Exposed aliphatic side chains with charged neighbours pose an awkward problem: a binder has to cover the greasy surface without stranding a charge away from water. Such was the site on this target, a cytosolic fatty-acid binding protein domain-containing protein from catfish (Siluroidei). Every structure and binding effect described here was computed, and none was measured.

The target sequence: MDVFFGSWKFDKSENFDDYMKAIGVNDELISVANVVKPVITISQEEESVVITTQTVISKKEIRFQLGEEFEEKSIDGRSCKSVINLEGEKLVQVQKDESREITIVREIQDGKLITTLTCDEVTAVVTYEKV

The starting minibinder, of 94 residues: SEEEEKRRLRRKKKRVIRRLRRLINRFFEMEDRGEITSEELFRRFRRILARFYRIAMRIAKFEERSVEEIERSVRELEELVEEMRNLVREAERQ

Predicted starting complex, target first:
């Protein structure tokens, strides 16, 4: 876990528009998502891991313990449930609601946070640099 | 026809959003280079982005069924373009 801790500034993404379409997000909201540049902060508070996503107009926080289901809202505001586990060197999240399952894999490569998002075989990669 | 007018307005909406995105990205580039020093300019920028987000969320939650609804969104987005144009011009004069 320690390698993930810190603040990570958005660098680039690959295939993010197609991924957003696959999860059912409309074109206008995709346009907003393409202009904001999030900073991801990963930390630990007591027994919980905290991941904060902050943009100039929003802040979202998830708080969880590994292996324990928790509730959150998806990027389009739908209620969903997630479980996050450390699988080797990868932080693997499965996010579900009644109609879709999203897999989010976070890993450190060459000092960068690489986030891979998959829904229905459509995969996006978002790269963040350590602040 | 009404359907032809809707298609025309949806294409216009796409063009307006493209303009808005370019101006927003230009402001971010100026910020990254340290060229934005006014707190007032940052507050205006945040308000424009927040308004853009609210328009996008409204469209996501409710379909635009009539010509009038699409026209409303286009007008609101055009207002944001003009506000962003003015914001960038002020930032360039600093």
């Amino acid at each position: 876990m320690d390698v993930f801790f810190g603040s990570w500034k958005f660098d680039k993404s690959e295939n993010f528009d197609d991924y957003m379409k696959a999860i059912g997000v409309n074109d206008e909201l995709i346009s907003v998502a393409n202009v904001v540049k999030p900073v991801i902060t990963i930390s630990q508070e007591e027994e919980s891991v905290v991941i904060t996503t902050q943009t100039v107009i929003s802040k979202k926080e998830i708080r969880f313990q590994l292996g324990e289901e928790f509730e959150e809202k998806s990027i389009d505001g739908r209620s969903c449930k997630s479980v996050i586990n450390l699988e080797g060197e990868k932080l693997v999240q499965v996010q579900k609601d009644e109609s879709r399952e999203i897999t989010i894999v976070r890993e450190i490569q060459d000092g960068k946070l690489i986030t891979t998002l998959t829904c229905d075989e459509v995969t996006a990669v978002v790269t963040y640099e350590k602040v | 026809s009404e359907e032809e007018e809707k298609r025309r307005l949806r294409r216009k909406k796409k063009r307006v959003i493209r303009r808005l995105r370019r101006l927003i990205n230009r402001f971010f580039e100026m910020e990254d280079r340290g060229e934005i020093t006014s707190e007032e300019l940052f507050r205006r920028f945040r308000r424009i982005l927040a308004r853009f987000y609210r328009i996008a969320m409204r469209i996501a939650k409710f379909e635009e069924r009539s010509v009038e609804e699409i026209e409303r969104s286009v007008r609101e987005l055009e207002e944001l373009v003009e506000e962003m144009r003015n914001l960038v011009r002020e930032a360039e004069r600093q």

The binder laid two helices across the target's helical stretch from Glu28 to Val35 and its nearby loop residues Val56 and Ile57. Each candidate was built on the best design so far, the working design, and compared with it.

The first candidate was D32K+A56L. In the binder's first helix, Asp32 had grazed target Lys9, while in its second, Ala56 had sat against target Glu28 and Leu29. With both substitutions made, recognition was predicted to deteriorate sharply. No reliable bound arrangement emerged, and the two effects could not be separated.

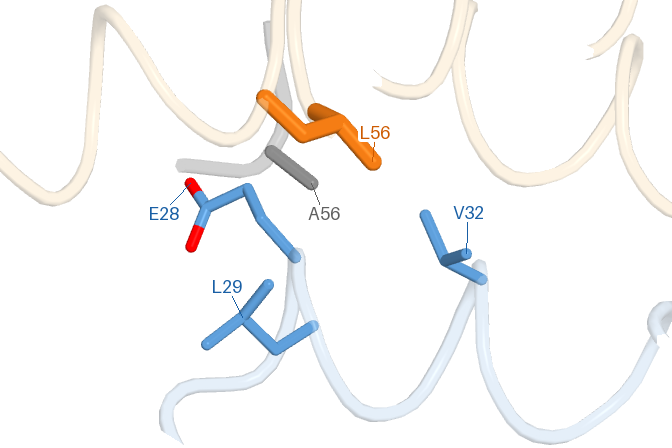
A56L beside target Glu28, Leu29 and Val32, with the old side chain gray, the new one orange and the target's residues blue. Dashes in these pictures mark polar contacts in a single prediction; some don't hold up in repeat predictions, and the text doesn't count them.

F28I+A56L paired the same leucine with a change at first-helix Phe28, which had brushed target Val35 and Val56. According to the prediction, this variant bound far worse than the working design. It too lacked a convincing placement. Crowding at binder position 56 was a plausible common cause, though A56L was never tested alone.

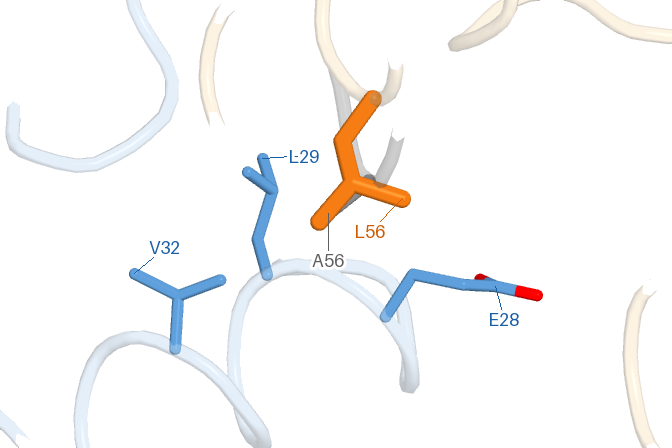
A56L with target Glu28, Leu29 and Val32.

In R21K+R46F, binder Arg21 had lain along target Ser31, Asn34 and Val35, and binder Arg46 against target Val56. The variant was predicted to bind worse. Lys21 no longer reached Asn34, while Phe46 still met Val56. Losing either guanidinium group might have been responsible.

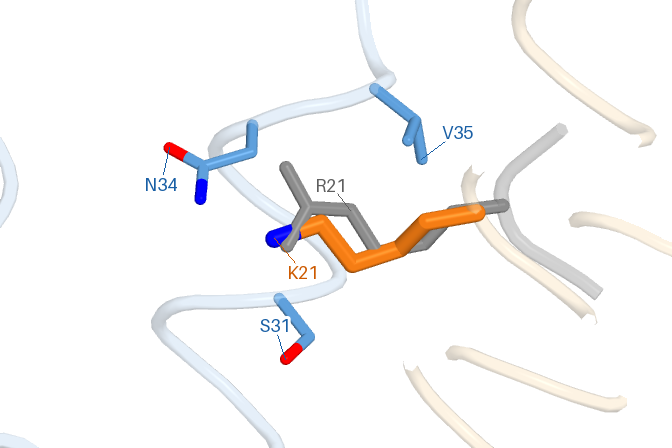
R21K with target Ser31, Asn34 and Val35.

K13R+L49F altered binder Lys13, salt-bridged to target Glu28, and binder Leu49, which rested on target Ile57. Recognition was expected to continue about unaltered. Arg13 kept the bridge, and Phe49 spread over target Val35, Val36, Val56 and Ile57. Binder Phe45 also reached target Val56, and binder Ala60 target Asn26, yet the broader contact brought no evident gain.

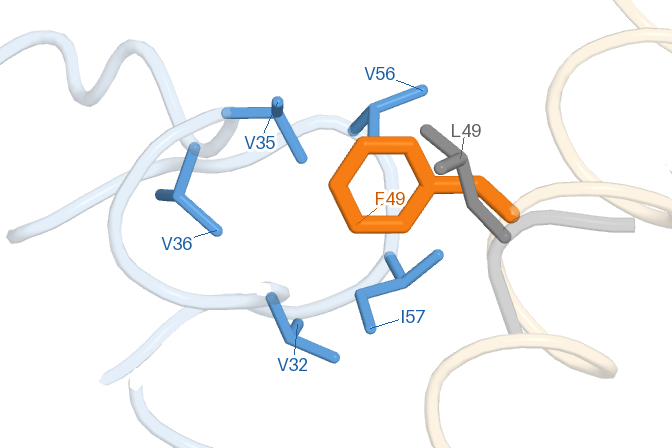
L49F with target Val32, Val35, Val36, Val56 and Ile57.

R46K alone replaced the second-helix arginine lying against target Val56. Predicted binding was much the same as the working design's. Lysine kept that contact, presumably because its aliphatic stem served as well in this setting.

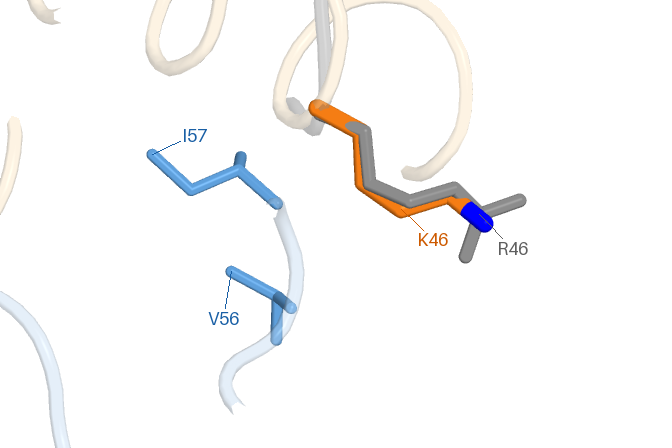
R46K with target Val56 and Ile57.

D32I changed only the binder aspartate at the fringe of target Lys9. This candidate was expected to bind far worse, and it could not be placed on the target with any certainty. Lost charge attraction or a β-branched residue in the helix may have mattered, but so faint a contact hardly explained the size of the effect.

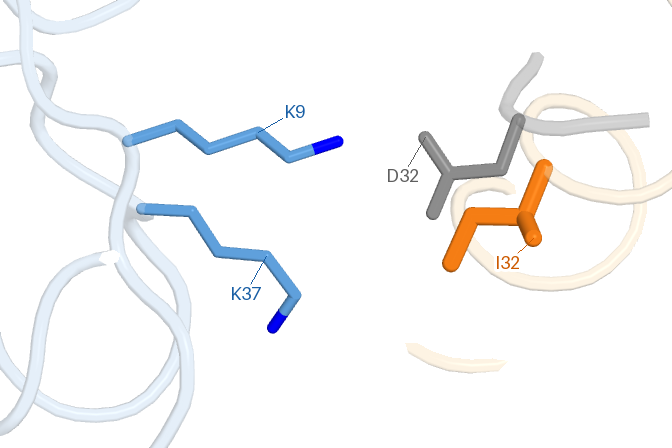
D32I with target Lys9 and Lys37.

R21Q+F45Y replaced the arginine along target Ser31, Asn34 and Val35, together with second-helix Phe45, which had no persistent partner. Recognition was predicted to improve, and this became the working design. Gln21 hydrogen-bonded to the Ser31 backbone and stayed against Val35, while binder Tyr45 and Phe42 both settled on target Val56. The gain could have come from the hydrogen bond, the aromatic cover or both.

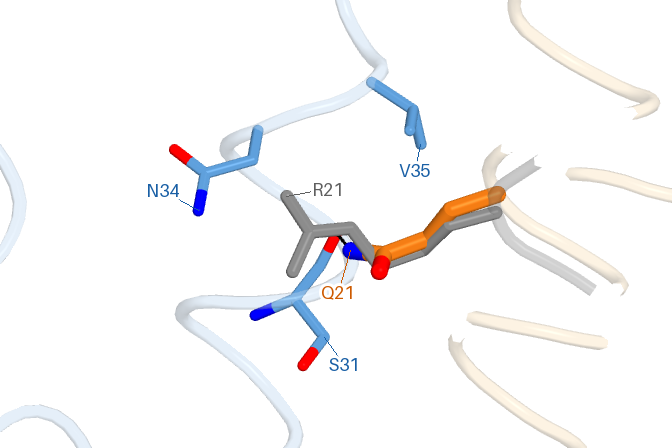
R21Q with target Ser31, Asn34 and Val35.

A50L enlarged a second-helix alanine that had scarcely reached target Ile57. According to the prediction, it bound better than the working design, and it was carried forward. Leu50 pressed against Ile57, likely filling space that a methyl group left open. Farther away, binder Asp32 formed a salt bridge with target Lys9.

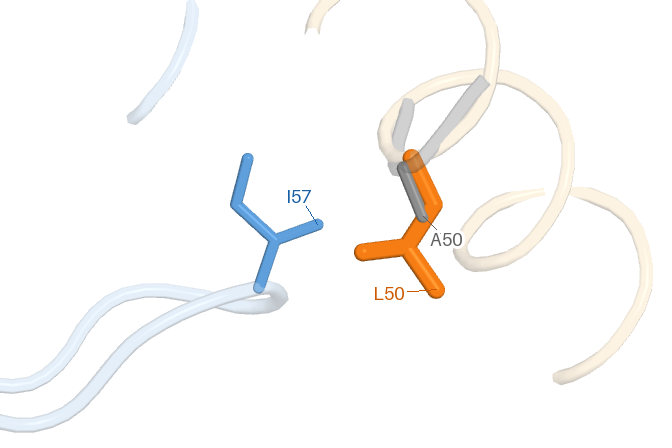
A50L with target Ile57.

F28Q+F42K removed two binder rings: Phe28, by now against target Lys37, and Phe42, on target Val56. The variant was modelled as binding about equally and was not kept. Gln28 hydrogen-bonded to the backbone of target Val35, while Lys42 made no lasting contact. Binder Asp32 switched its bridge from Lys9 to Lys37, and binder Leu49 regained target Ile57, so gains and losses may have cancelled.

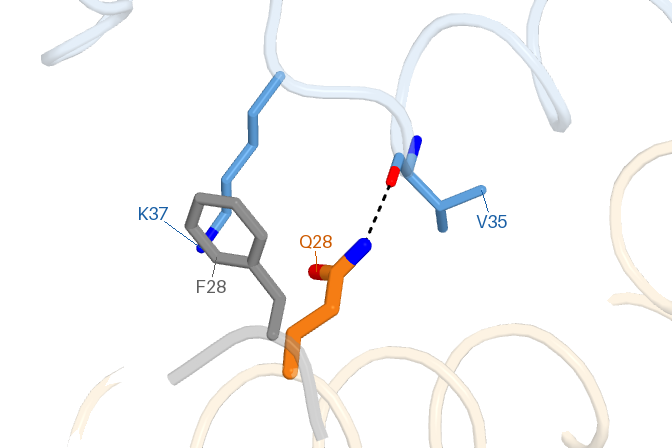
F28Q with target Val35 and Lys37.

N25S shortened first-helix Asn25, which had skimmed target Asn34, Val35 and Lys37. With this substitution, recognition was expected to deteriorate. Serine retained only a glancing contact with Val35, suggesting that the amide's reach was useful despite its light touch.

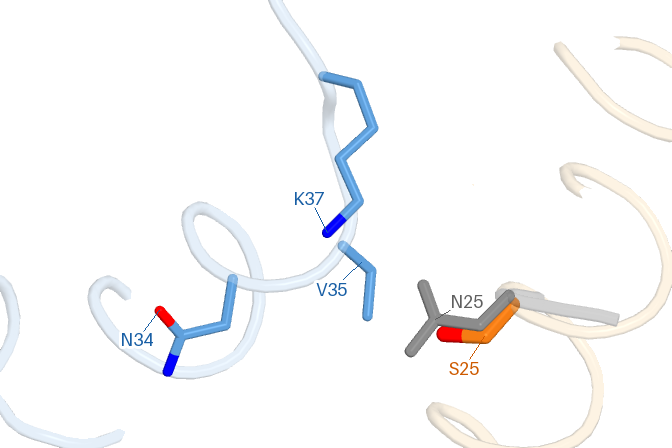
N25S with target Asn34, Val35 and Lys37.

N25R+Y53I changed that same lightly engaged asparagine and second-helix Tyr53, which spanned target Leu29, Val32 and Ile57. The prediction put binding far below the working design's. Arg25 leaned on target Val35 and binder Leu49 picked up Ile57, but both Ile53 and binder Met57 lost Leu29. Isoleucine was perhaps too short to link the target's helix and loop, although the arginine may also have contributed.

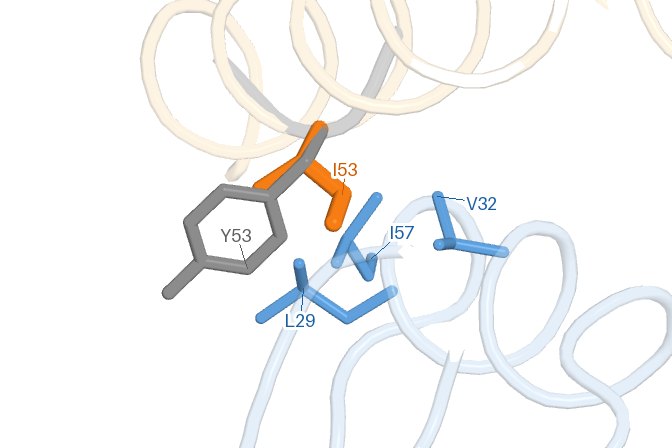
Y53I with target Leu29, Val32 and Ile57.

N25D+A56I again altered binder Asn25, this time with the alanine tucked against target Glu28 and Leu29. Computed binding was far worse. Asp25 formed a salt bridge with target Lys37 and Ile56 added target Val32, but binder Phe42 and Tyr45 left target Val56, and binder Tyr53 left Leu29. Extra bulk at binder position 56 may have propped the surfaces apart, which would fit both leucine candidates too.

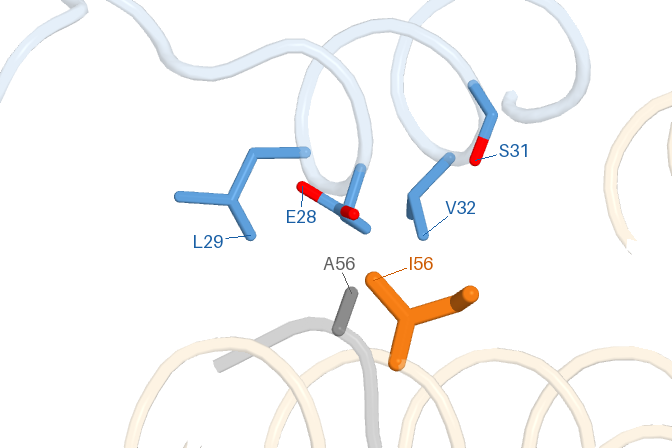
A56I with target Glu28, Leu29, Ser31 and Val32.

L49R put a charge in place of the binder leucine then resting on target Val56. Recognition was predicted to deteriorate severely. No credible complex was found, plausibly because this nonpolar patch, which had accepted phenylalanine, could not compensate a buried guanidinium.

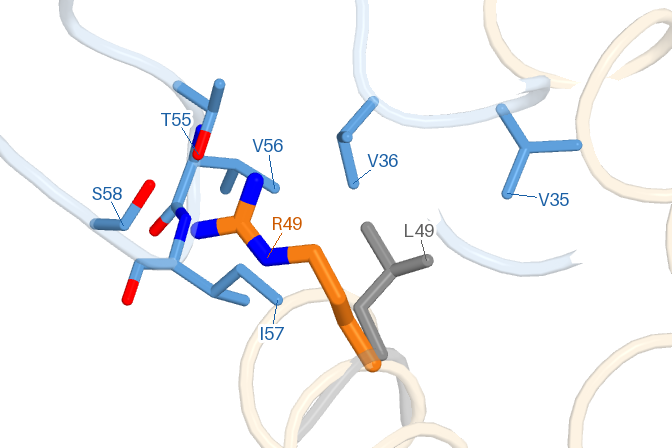
L49R laid onto the earlier design's pose, with target Val35, Val36 and Thr55 through Ser58.

D32F+L50E replaced the binder aspartate bridged to target Lys9 and the leucine against target Ile57. This variant was predicted to bind worse than the working design. Phe32 lay against Lys9 without an ion pair, and Glu50 brought a carboxylate near Ile57. Both partners were retained, but each apparently met less suitable chemistry.

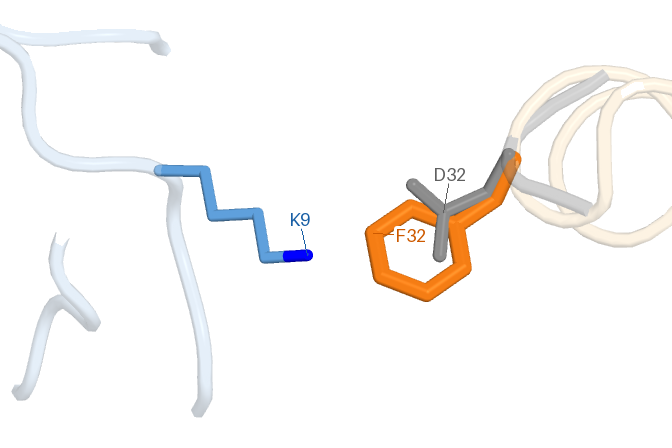
D32F with target Lys9.

K13N+A60H changed the first-helix lysine paired with target Glu28 and a second-helix alanine just within reach of target Asn26 and Glu28. Its modelled binding was weaker. His60 made fuller contact with Asn26, but Asn13 only grazed Glu28, and the lost salt bridge may have outweighed anything the histidine offered.

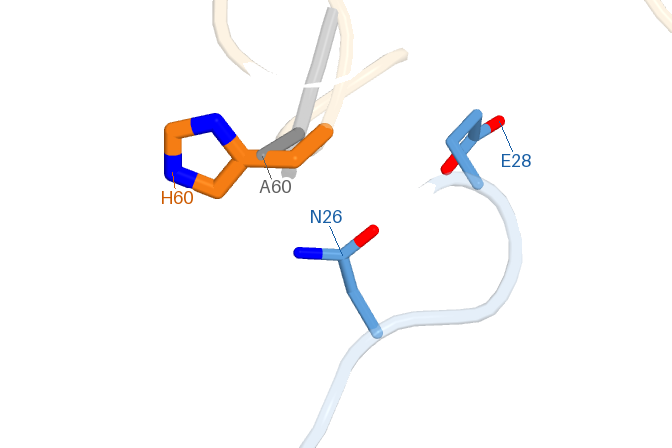
A60H with target Asn26 and Glu28.

In F52L+M57W, binder Phe52 had covered target Ser31, Val32 and Val35, and binder Met57 had met target Leu29. With both replaced, recognition was expected to fall steeply. The binder had no dependable position on the target. Leucine could have left a hollow, or tryptophan could have crowded a spot suited to flexible methionine.

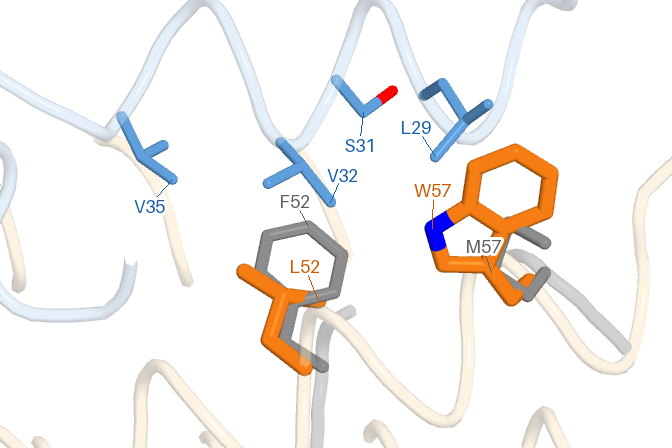
F52L+M57W with target Leu29, Ser31, Val32 and Val35.

L49V+F62K trimmed the leucine on target Val56 and replaced Phe62, a binder loop residue that brushed target Glu28. According to the prediction, this bound better than the working design, and both substitutions were kept. Val49 touched target Ile57 as well as Val56, while Lys62 had no stable partner. A snugger fit or longer-range attraction to Glu28 might have helped, but neither was isolated.

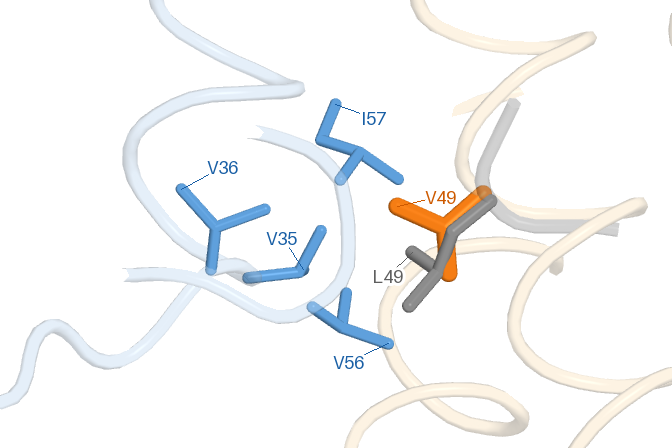
L49V with target Val35, Val36, Val56 and Ile57.

Y45H+R46K altered two binder residues lying on target Val56, with Arg46 by then also hydrogen-bonded to its backbone. The variant was expected to bind far worse. Lys46 kept the contact without the hydrogen bond, and both His45 and binder Phe42 disengaged. The earlier neutrality of R46K pointed toward the histidine, though the arginine had since acquired a bond to lose.

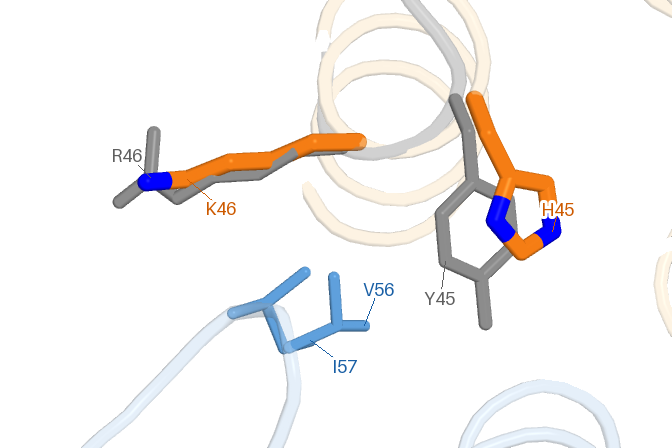
Y45H+R46K with target Val56 and Ile57.

The best design overall carried R21Q+F45Y+L49V+A50L+F62K. It was predicted to bind far better than the start, and its interface was modelled with confidence.

Its sequence: SEEEEKRRLRRKKKRVIRRLQRLINRFFEMEDRGEITSEELFRRYRRIVLRFYRIAMRIAKKEERSVEEIERSVRELEELVEEMRNLVREAERQ

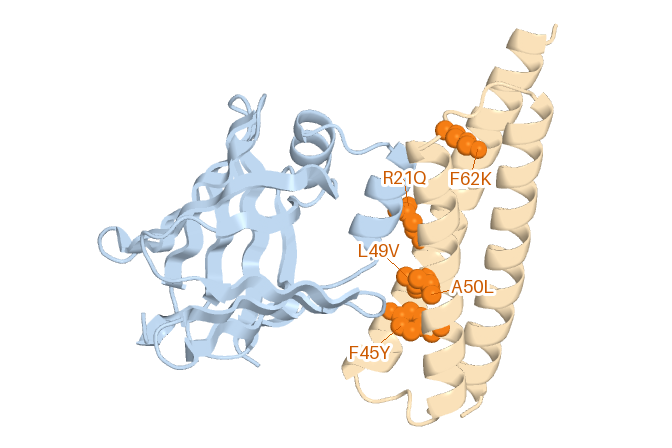
The whole final complex, with the target pale blue, the binder pale orange and side chains differing from the start as orange spheres.

Taken together, the predictions favored a nonpolar face on the binder's second helix. Aromatic Phe52 and Tyr53, small Ala56 and flexible Met57 covered the target helix around Leu29 and Val32. Binder Phe42, Tyr45, Val49 and Leu50 enclosed target Val56 and Ile57 with rings and aliphatic side chains. Around that core, the preferred design had hydrogen-bonding Gln21 and Arg46 at the backbones of target Ser31 and Val56, a light touch from Asn25, and complementary charges in Lys13 and Asp32 for target Glu28 and Lys9.

Single substitutions in the binder argued against arginine at 49, isoleucine at 32 and serine at 25. With the weaker evidence of paired substitutions, the predictions also disfavored bulk at 56, smaller side chains at 52 or 53, tryptophan at 57, histidine at 45, an acid at 50 and loss of the positive charge at 13. They favored keeping the target's helix and loop covered together over adding contacts to one at the other's expense.